# Mutating a minibinder against protein NrdI

Target, protein NrdI: MTRWVYYSSRSGNTEKLLRQAGLPALRIPQEVDAPMPAVDGPFVLVTPSFGDSTGKGAVPKPVIRFLNDPQRRQWLRAVVGCGDRNFGALFAQASEVVARKCGVPLLLRIEMSGTARDWQRLQAIDQHFSEHFEFSAFQASP

Starting binder: MKELLKKYAAFIRLIFKLHGPDFALEKASKAFLQAHGIDPKAFKGELKKRFKKVYEKEKKKFLAQ

Predicted complex (target, then binder):
Amino acid sequence: MTRWVYYSSRSGNTEKLLRQAGLPALRIPQEVDAPMPAVDGPFVLVTPSFGDSTGKGAVPKPVIRFLNDPQRRQWLRAVVGCGDRNFGALFAQASEVVARKCGVPLLLRIEMSGTARDWQRLQAIDQHFSEHFEFSAFQASP
Amino acid sequence: MKELLKKYAAFIRLIFKLHGPDFALEKASKAFLQAHGIDPKAFKGELKKRFKKVYEKEKKKFLAQ
Repeated sequence: MTRWVYYSSRSGNTEKLLRQAGLPALRIPQEVDAPMPAVDGPFVLVTPSFGDSTGKGAVPKPVIRFLNDPQRRQWLRAVVGCGDRNFGALFAQASEVVARKCGVPLLLRIEMSGTARDWQRLQAIDQHFSEHFEFSAFQASP
Repeated sequence: MKELLKKYAAFIRLIFKLHGPDFALEKASKAFLQAHGIDPKAFKGELKKRFKKVYEKEKKKFLAQ
């Protein structure tokens, strides 16, 4: 069903991005005690960056909690980052951290809720993964 | 090998659509391997030669549009 999982901060930019791109997606909840969405197949993660000026704590805690479960993490195939380019070198830093730690590629960095071209790029990623990554976790395991 | 190279070609076309044709061979190839659960250190020897051949073909096609 869903090939997209996202976290969206209070601003709602990440949620708006996926909605405008027309991509069904599972939301990682903000609340500590909210149940995490179930994943049952390959997915791409979309995450904003929480960068303070020191770069500490860039990855949102809900994203960390979501990916700490190996049963969910095994399905991660790629990351897309969101952020504000005014943060300079910290722009989309959370997605870089996740990609490095989980051993998956960072495919795209998008400012705020994106442009129509960004939506088209997300749609291209969606089409590619539906055609070429419908393989189960078996391919990712070995 | 033939199916892997077909998927690689499609991934390179995606990468060029997202980032343009100047996206480096090594970065694109290692990203492909990671997305398929393959150690990016496998990008050596014969695999590298075959990926390079496909990459250059796809780059030429993209630039000709």

All structures and binding outcomes here are computed predictions, not measurements.

## Step 1: p.Lys7Arg

With p.Lys7Arg in place, the binder is predicted to outbind the starting design. Lys7, in the binder's first helix, rests against target Phe135. Arginine instead forms a salt bridge with target Glu134 and a hydrogen bond to the backbone of target His132, probably helped by the several donors on its guanidinium group. This variant becomes the running best, on which the next step builds.

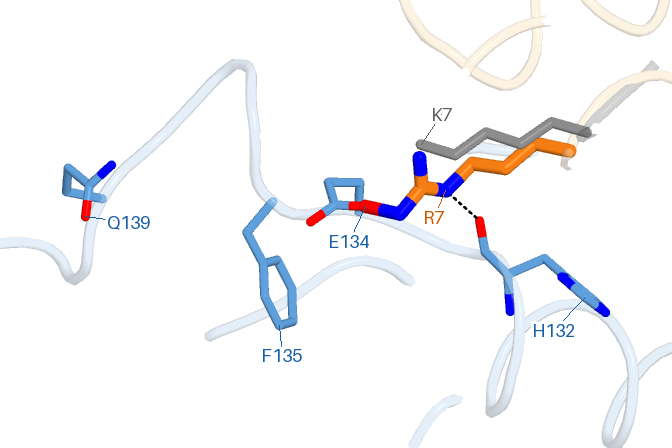
The p.Lys7Arg site with target His132, Glu134 and Phe135; the old side chain is gray, the new one orange and target residues blue. Only one of the repeated predictions is pictured each time, with dashes for its possible hydrogen bonds; only those that persist from model to model count as bonds in the text.

## Step 2: p.Leu14Ile

The p.Leu14Ile variant's affinity is estimated to be far lower than that of the running best. Leu14, in the binder's first helix, lies against Ala124, Ile125 and His128 on a target helix. Isoleucine branches closer to the backbone and may fit poorly, although the variant cannot be placed reliably on the target. Leucine stays.

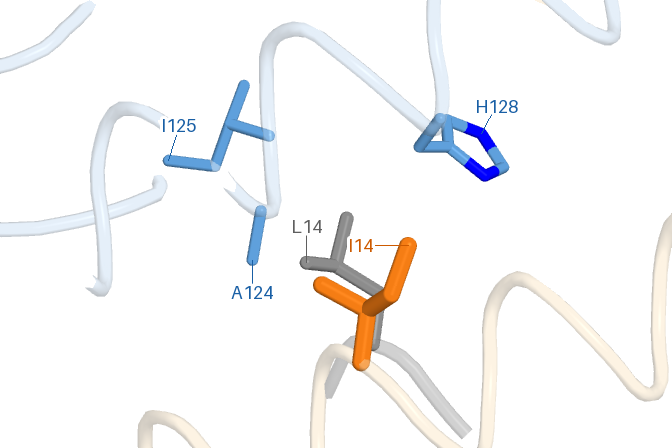
The p.Leu14Ile site with target Ala124, Ile125 and His128.

## Step 3: p.Ala35Asp

Under p.Ala35Asp, predicted affinity moves sharply downward. Ala35, in the binder's second helix, touches Pro105 in a target loop. No dependable binding arrangement emerges with aspartate, plausibly because burying a charge against this nonpolar surface is costly. The mutation is dropped.

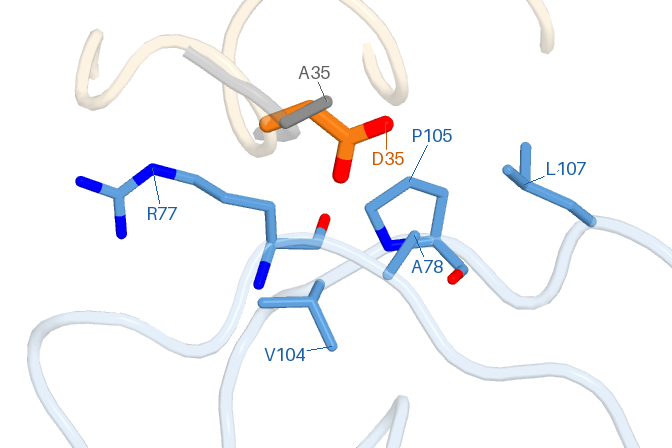
The p.Ala35Asp variant overlaid on the earlier pose, with target Arg77, Pro105 and Leu107.

## Step 4: p.His36Tyr

Once p.His36Tyr is introduced, the design is expected to bind more tightly. His36, in the binder's second helix, contacts target Phe133. Tyrosine keeps that contact, leans on target His132 and hydrogen-bonds to target His128. Its longer, hydroxyl-tipped side chain seems to serve both packing and polar needs, and it is carried forward.

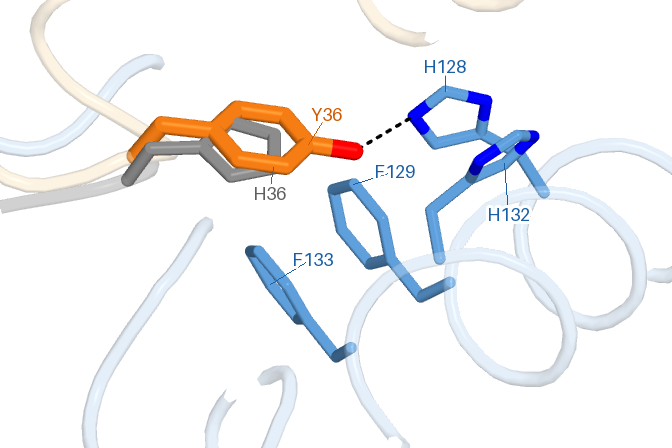
The p.His36Tyr site with target His128, His132 and Phe133.

## Step 5: p.Lys44Gln

In the p.Lys44Gln variant, modeled binding is about as strong as in the running best. Position 44 lies in a binder loop, where neither side chain touches the target consistently, which probably explains why losing the charge matters little. Lysine is retained.

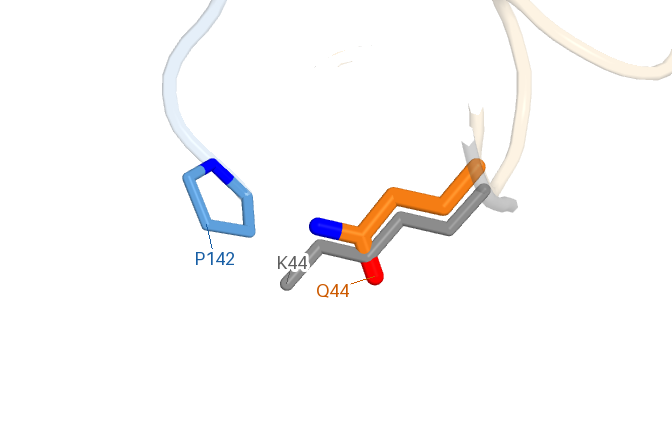
The p.Lys44Gln site with target Pro142.

## Step 6: p.Phe11Asn + p.Leu18Phe

With p.Phe11Asn + p.Leu18Phe in place, the binder is predicted to fall far short of the running best. On the binder's first helix, Phe11 contacts target Leu107 and His128, while Leu18 contacts target Arg121 and Ile125 and makes a backbone hydrogen bond to that arginine. The variant has no reliable placement. Lost aromatic packing or crowding at position 18 could be responsible, and neither mutation is kept.

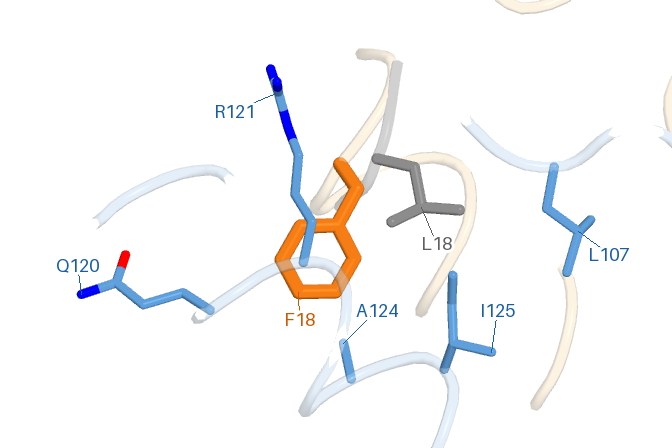
The p.Leu18Phe site overlaid on the earlier pose, with target Arg121, Ala124 and Ile125.

## Step 7: p.Gln34Asn

The p.Gln34Asn variant's affinity is estimated to be much lower than that of the running best. From the second helix, both amides touch target loop residues Gly103 and Val104. Elsewhere, binder Ala35 gains contact with target Phe129, and binder Leu18 loses its hydrogen bond to target Arg121. The shorter side chain may shift how the whole binder sits. Glutamine stays.

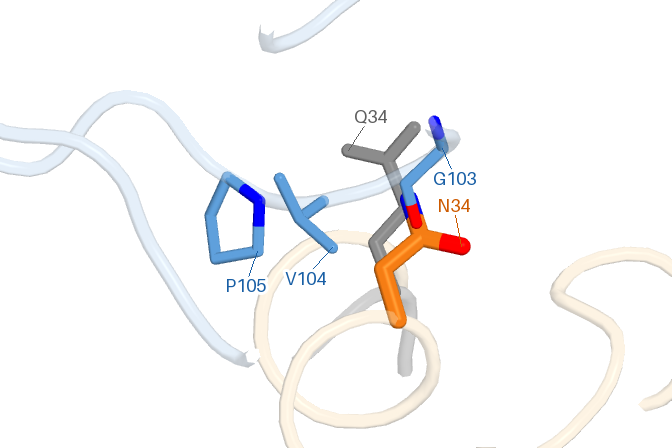
The p.Gln34Asn site with target Gly103, Val104 and Pro105.

## Step 8: p.Phe11Val + p.Leu18Ala

Under p.Phe11Val + p.Leu18Ala, computed affinity drops steeply. Both replacements are hydrophobic but smaller, and no trustworthy complex emerges. They probably leave target Leu107 and Ile125 poorly covered, suggesting that size matters as well as hydrophobicity. Their separate effects are unknown, and both are discarded.

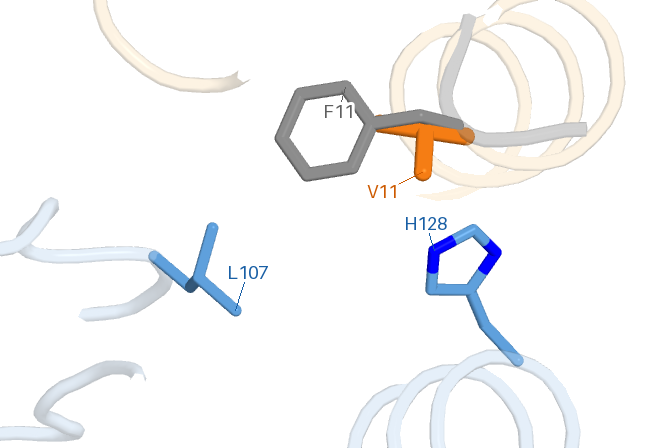
The p.Phe11Val site overlaid on the earlier pose, with target Leu107 and His128.

## Step 9: p.Phe11Tyr + p.Lys17Asp

Once p.Phe11Tyr + p.Lys17Asp is introduced, the design is predicted to become a much weaker binder. Binder Tyr11 keeps contact with target His128 but loses Leu107, perhaps because its hydroxyl suits that nonpolar spot poorly. Further along the helix, binder Lys17 only grazes target Arg117 and Ala124, and aspartate grazes just the arginine. Binder Leu18 also loses its hydrogen bond to target Arg121. Either mutation could be responsible, and neither is kept.

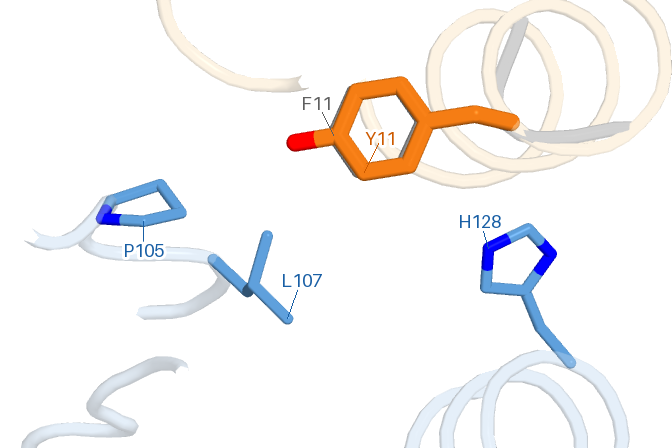
The p.Phe11Tyr site with target Pro105, Leu107 and His128.

## Step 10: p.Tyr36Ile

In the p.Tyr36Ile variant, modeled binding is weaker than in the running best. The hydrogen bond to target His128 and the packing against target His132 and Phe133 give way to no lasting contact. Isoleucine has no hydroxyl and apparently lacks the reach, so tyrosine stays.

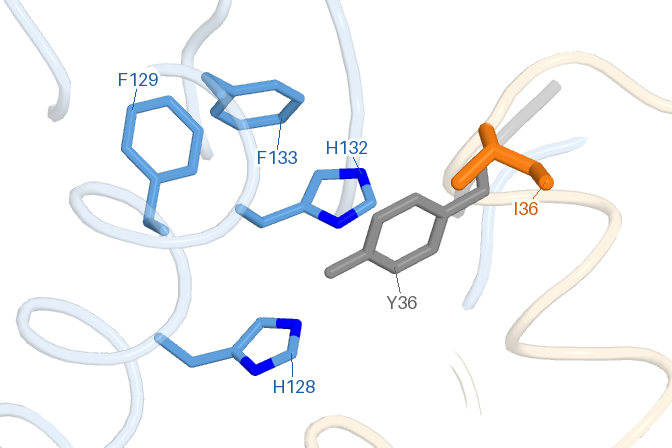
The p.Tyr36Ile site with target His128, His132 and Phe133.

## Step 11: p.Ala31Gln + p.Ala35Met

With p.Ala31Gln + p.Ala35Met in place, the binder is predicted to outbind the running best. Both second-helix alanines touch only target Pro105, and both replacements preserve that contact. Binder Gln31 adds a hydrogen bond to the backbone of target Leu106, while binder Met35 extends to target Arg77, Phe129 and Phe133. Flexible, nonpolar methionine plausibly fills space that alanine leaves empty, though neither mutation can be credited alone. Binder Tyr36 loses contact with target His132. Both mutations are carried forward.

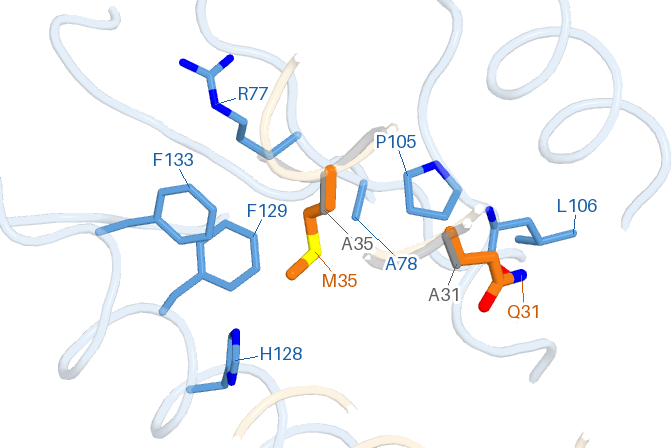
The p.Ala31Gln + p.Ala35Met sites with target Arg77, Pro105, Leu106, Phe129 and Phe133.

## Step 12: p.Tyr36Arg

The p.Tyr36Arg variant's affinity is estimated to be lower than that of the running best. Arginine still lies against target Phe133, but trades the hydrogen bond to target His128 for one to the backbone of target His132. Although binder Met35 gains contacts with target Ala78 and Leu107, these apparently cannot make up for the lost ring and hydroxyl. Tyrosine is retained.

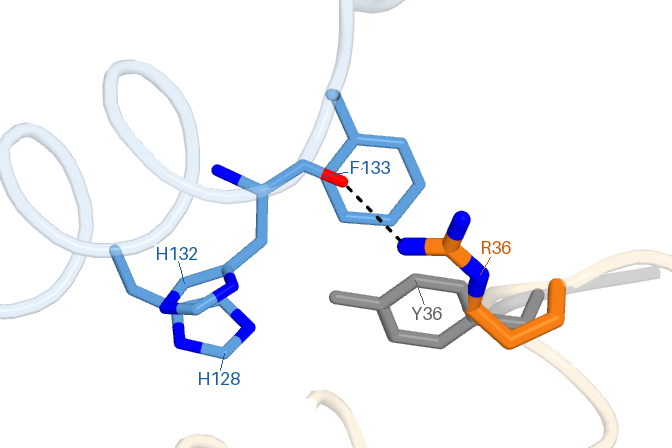
The p.Tyr36Arg site with target His128, His132 and Phe133.

## Step 13: p.Phe11Tyr + p.Met35Ile

Under p.Phe11Tyr + p.Met35Ile, predicted affinity moves far downward. Binder Tyr11 again misses target Leu107. The shorter Ile35 keeps target Pro105 and Phe129 but loses Arg77 and Phe133, and binder Gln31 loses its hydrogen bond to target Leu106. New contacts from binder Glu3 and Arg7 to target Phe135, and from binder Leu18 to target Leu108, seem not to compensate. Both mutations may contribute, and both are dropped.

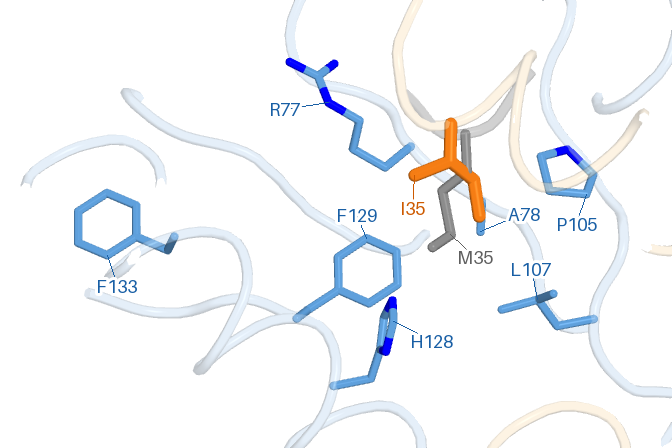
The p.Met35Ile site with target Arg77, Pro105, Phe129 and Phe133.

## Step 14: p.Leu18Arg

Once p.Leu18Arg is introduced, the design is expected to bind far more weakly. Leucine nestles against target Arg121 and Ile125, whereas the arginine variant cannot be positioned with confidence. A positive charge beside another arginine and a nonpolar side chain is a likely cause. Leucine stays.

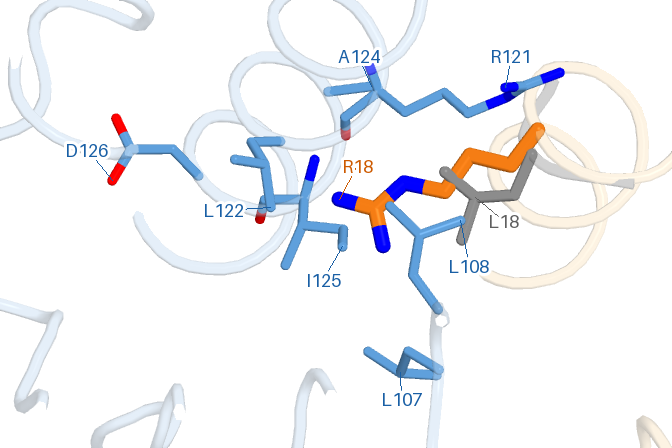
The p.Leu18Arg variant overlaid on the earlier pose, with target Leu108, Arg121 and Ile125.

## Step 15: p.Ala10Arg

In the p.Ala10Arg variant, computed binding is much weaker than in the running best. Ala10, in the binder's first helix, sits against target His132. Arginine merely brushes target His128, Glu131 and His132, suggesting that a long side chain cannot settle where a methyl group fits. Alanine is retained.

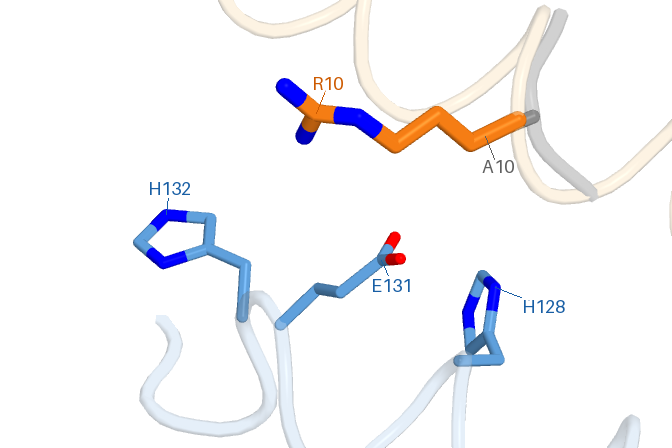
The p.Ala10Arg site with target His128, Glu131 and His132.

## Step 16: p.Leu14Ile

With p.Leu14Ile in place, now on the updated background, the binder is predicted to underperform the running best by a wide margin. This time the complex can be interpreted: isoleucine touches target Ala124 and His128 but loses Ile125. Because leucine and isoleucine are isomers, the result points to shape rather than size. The mutation is again discarded.

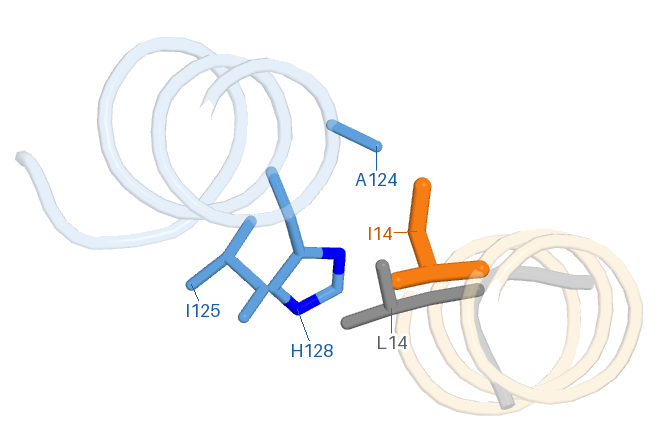
The p.Leu14Ile site with target Ala124, Ile125 and His128.

## Step 17: p.Leu14Phe

The p.Leu14Phe variant's affinity is estimated to be far below that of the running best. Phenylalanine preserves leucine's contacts, but binder Ala10 loses target His132 and binder Phe11 loses target Leu107. The bulky ring may prop the neighboring helical turn away from the target. Leucine stays.

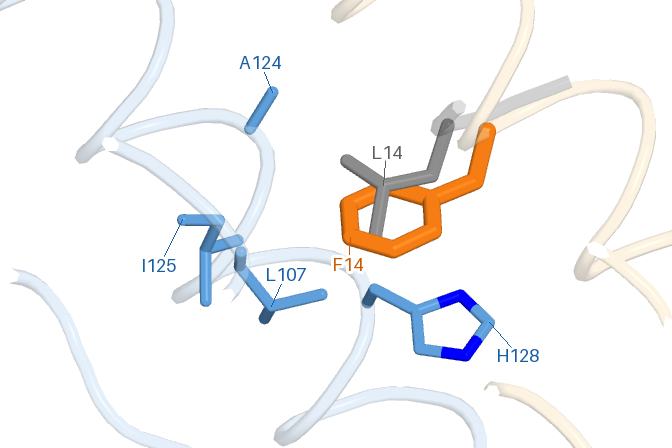
The p.Leu14Phe site with target Leu107, Ala124, Ile125 and His128.

## Step 18: p.Met35Glu + p.Tyr36Leu

Under p.Met35Glu + p.Tyr36Leu, modeled affinity falls sharply. Binder Glu35 keeps target Pro105 and Phe129 and hydrogen-bonds to target His128, but loses Arg77 and Phe133. Binder Leu36 gives up tyrosine's contacts and only skims target Ser136 and Gln139, while binder Arg7 gains target Phe135. A charge in nonpolar surroundings and the missing ring may both be costly. Neither mutation is kept.

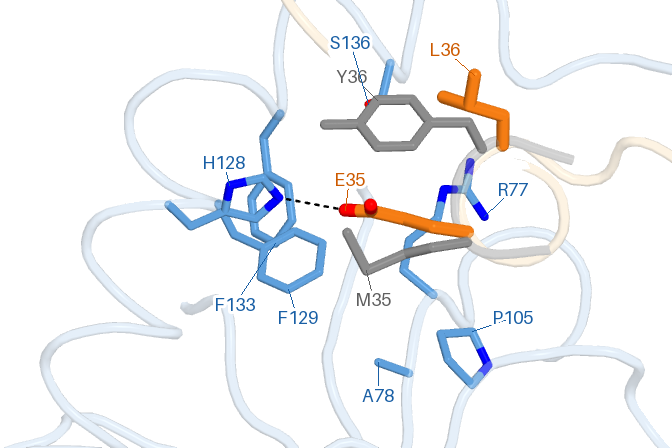
The p.Met35Glu + p.Tyr36Leu sites with target Pro105, His128, Phe129, Phe133 and Ser136.

## Step 19: p.Ala10Asn

Once p.Ala10Asn is introduced, the design is predicted to become a much weaker binder. Asparagine keeps the contact with target His132 and adds a hydrogen bond to it, but binder Tyr36 loses its bond to target His128. As with arginine, extra bulk here may disturb a close fit. Alanine stays.

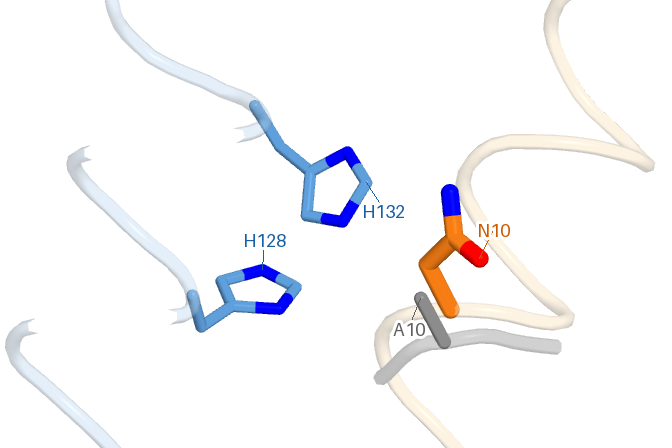
The p.Ala10Asn site with target His128 and His132.

## The resulting design

The best design overall carries p.Lys7Arg + p.Ala31Gln + p.Ala35Met + p.His36Tyr: MKELLKRYAAFIRLIFKLHGPDFALEKASKQFLQMYGIDPKAFKGELKKRFKKVYEKEKKKFLAQ

It is predicted to bind far better than the starting design, with a confidently modeled interface. In this complex, binder Arg7 rests against target His132 and Phe138, so the salt bridge seen in step 1 may not be a lasting feature.

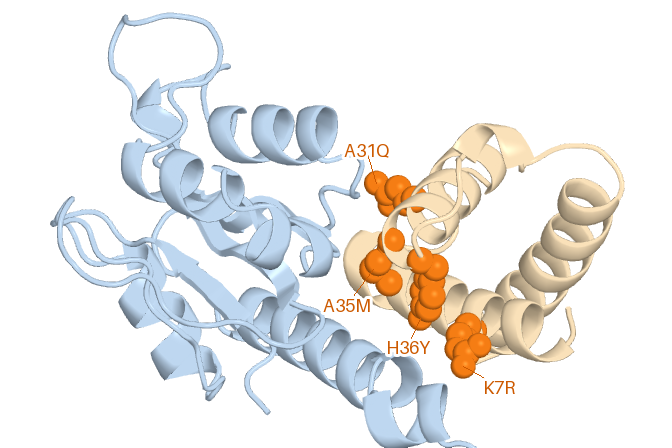
The final complex, with the target pale blue, the binder pale orange and side chains that differ from the start as orange spheres.

## What NrdI wants from a binder

On the binder's first helix, the predictions favor closely fitted nonpolar side chains: small Ala10 against target His132, Phe11 against target Leu107 and His128, Leu14 against target Ala124, Ile125 and His128, and Leu18 against target Arg121 and Ile125. Arginine is preferred to lysine at position 7. Binder His19 hydrogen-bonds to the backbone of target Leu107, though alternatives are untested.

On the second helix, they favor reach: Gln34 against target Gly103 and Val104, Tyr36 linking target His128 and Phe133, and the pairing of Gln31, bonded to the backbone of target Leu106, with Met35, spanning target Arg77, Pro105, Phe129 and Phe133.

The predictions argue against enlarging binder residue 10, reshaping Leu14, shortening Gln34, removing the ring at 36, or placing a positive charge at 18 or a negative one at 35. Replacing binder Phe11 also looks unfavorable, although that evidence comes only from paired mutations.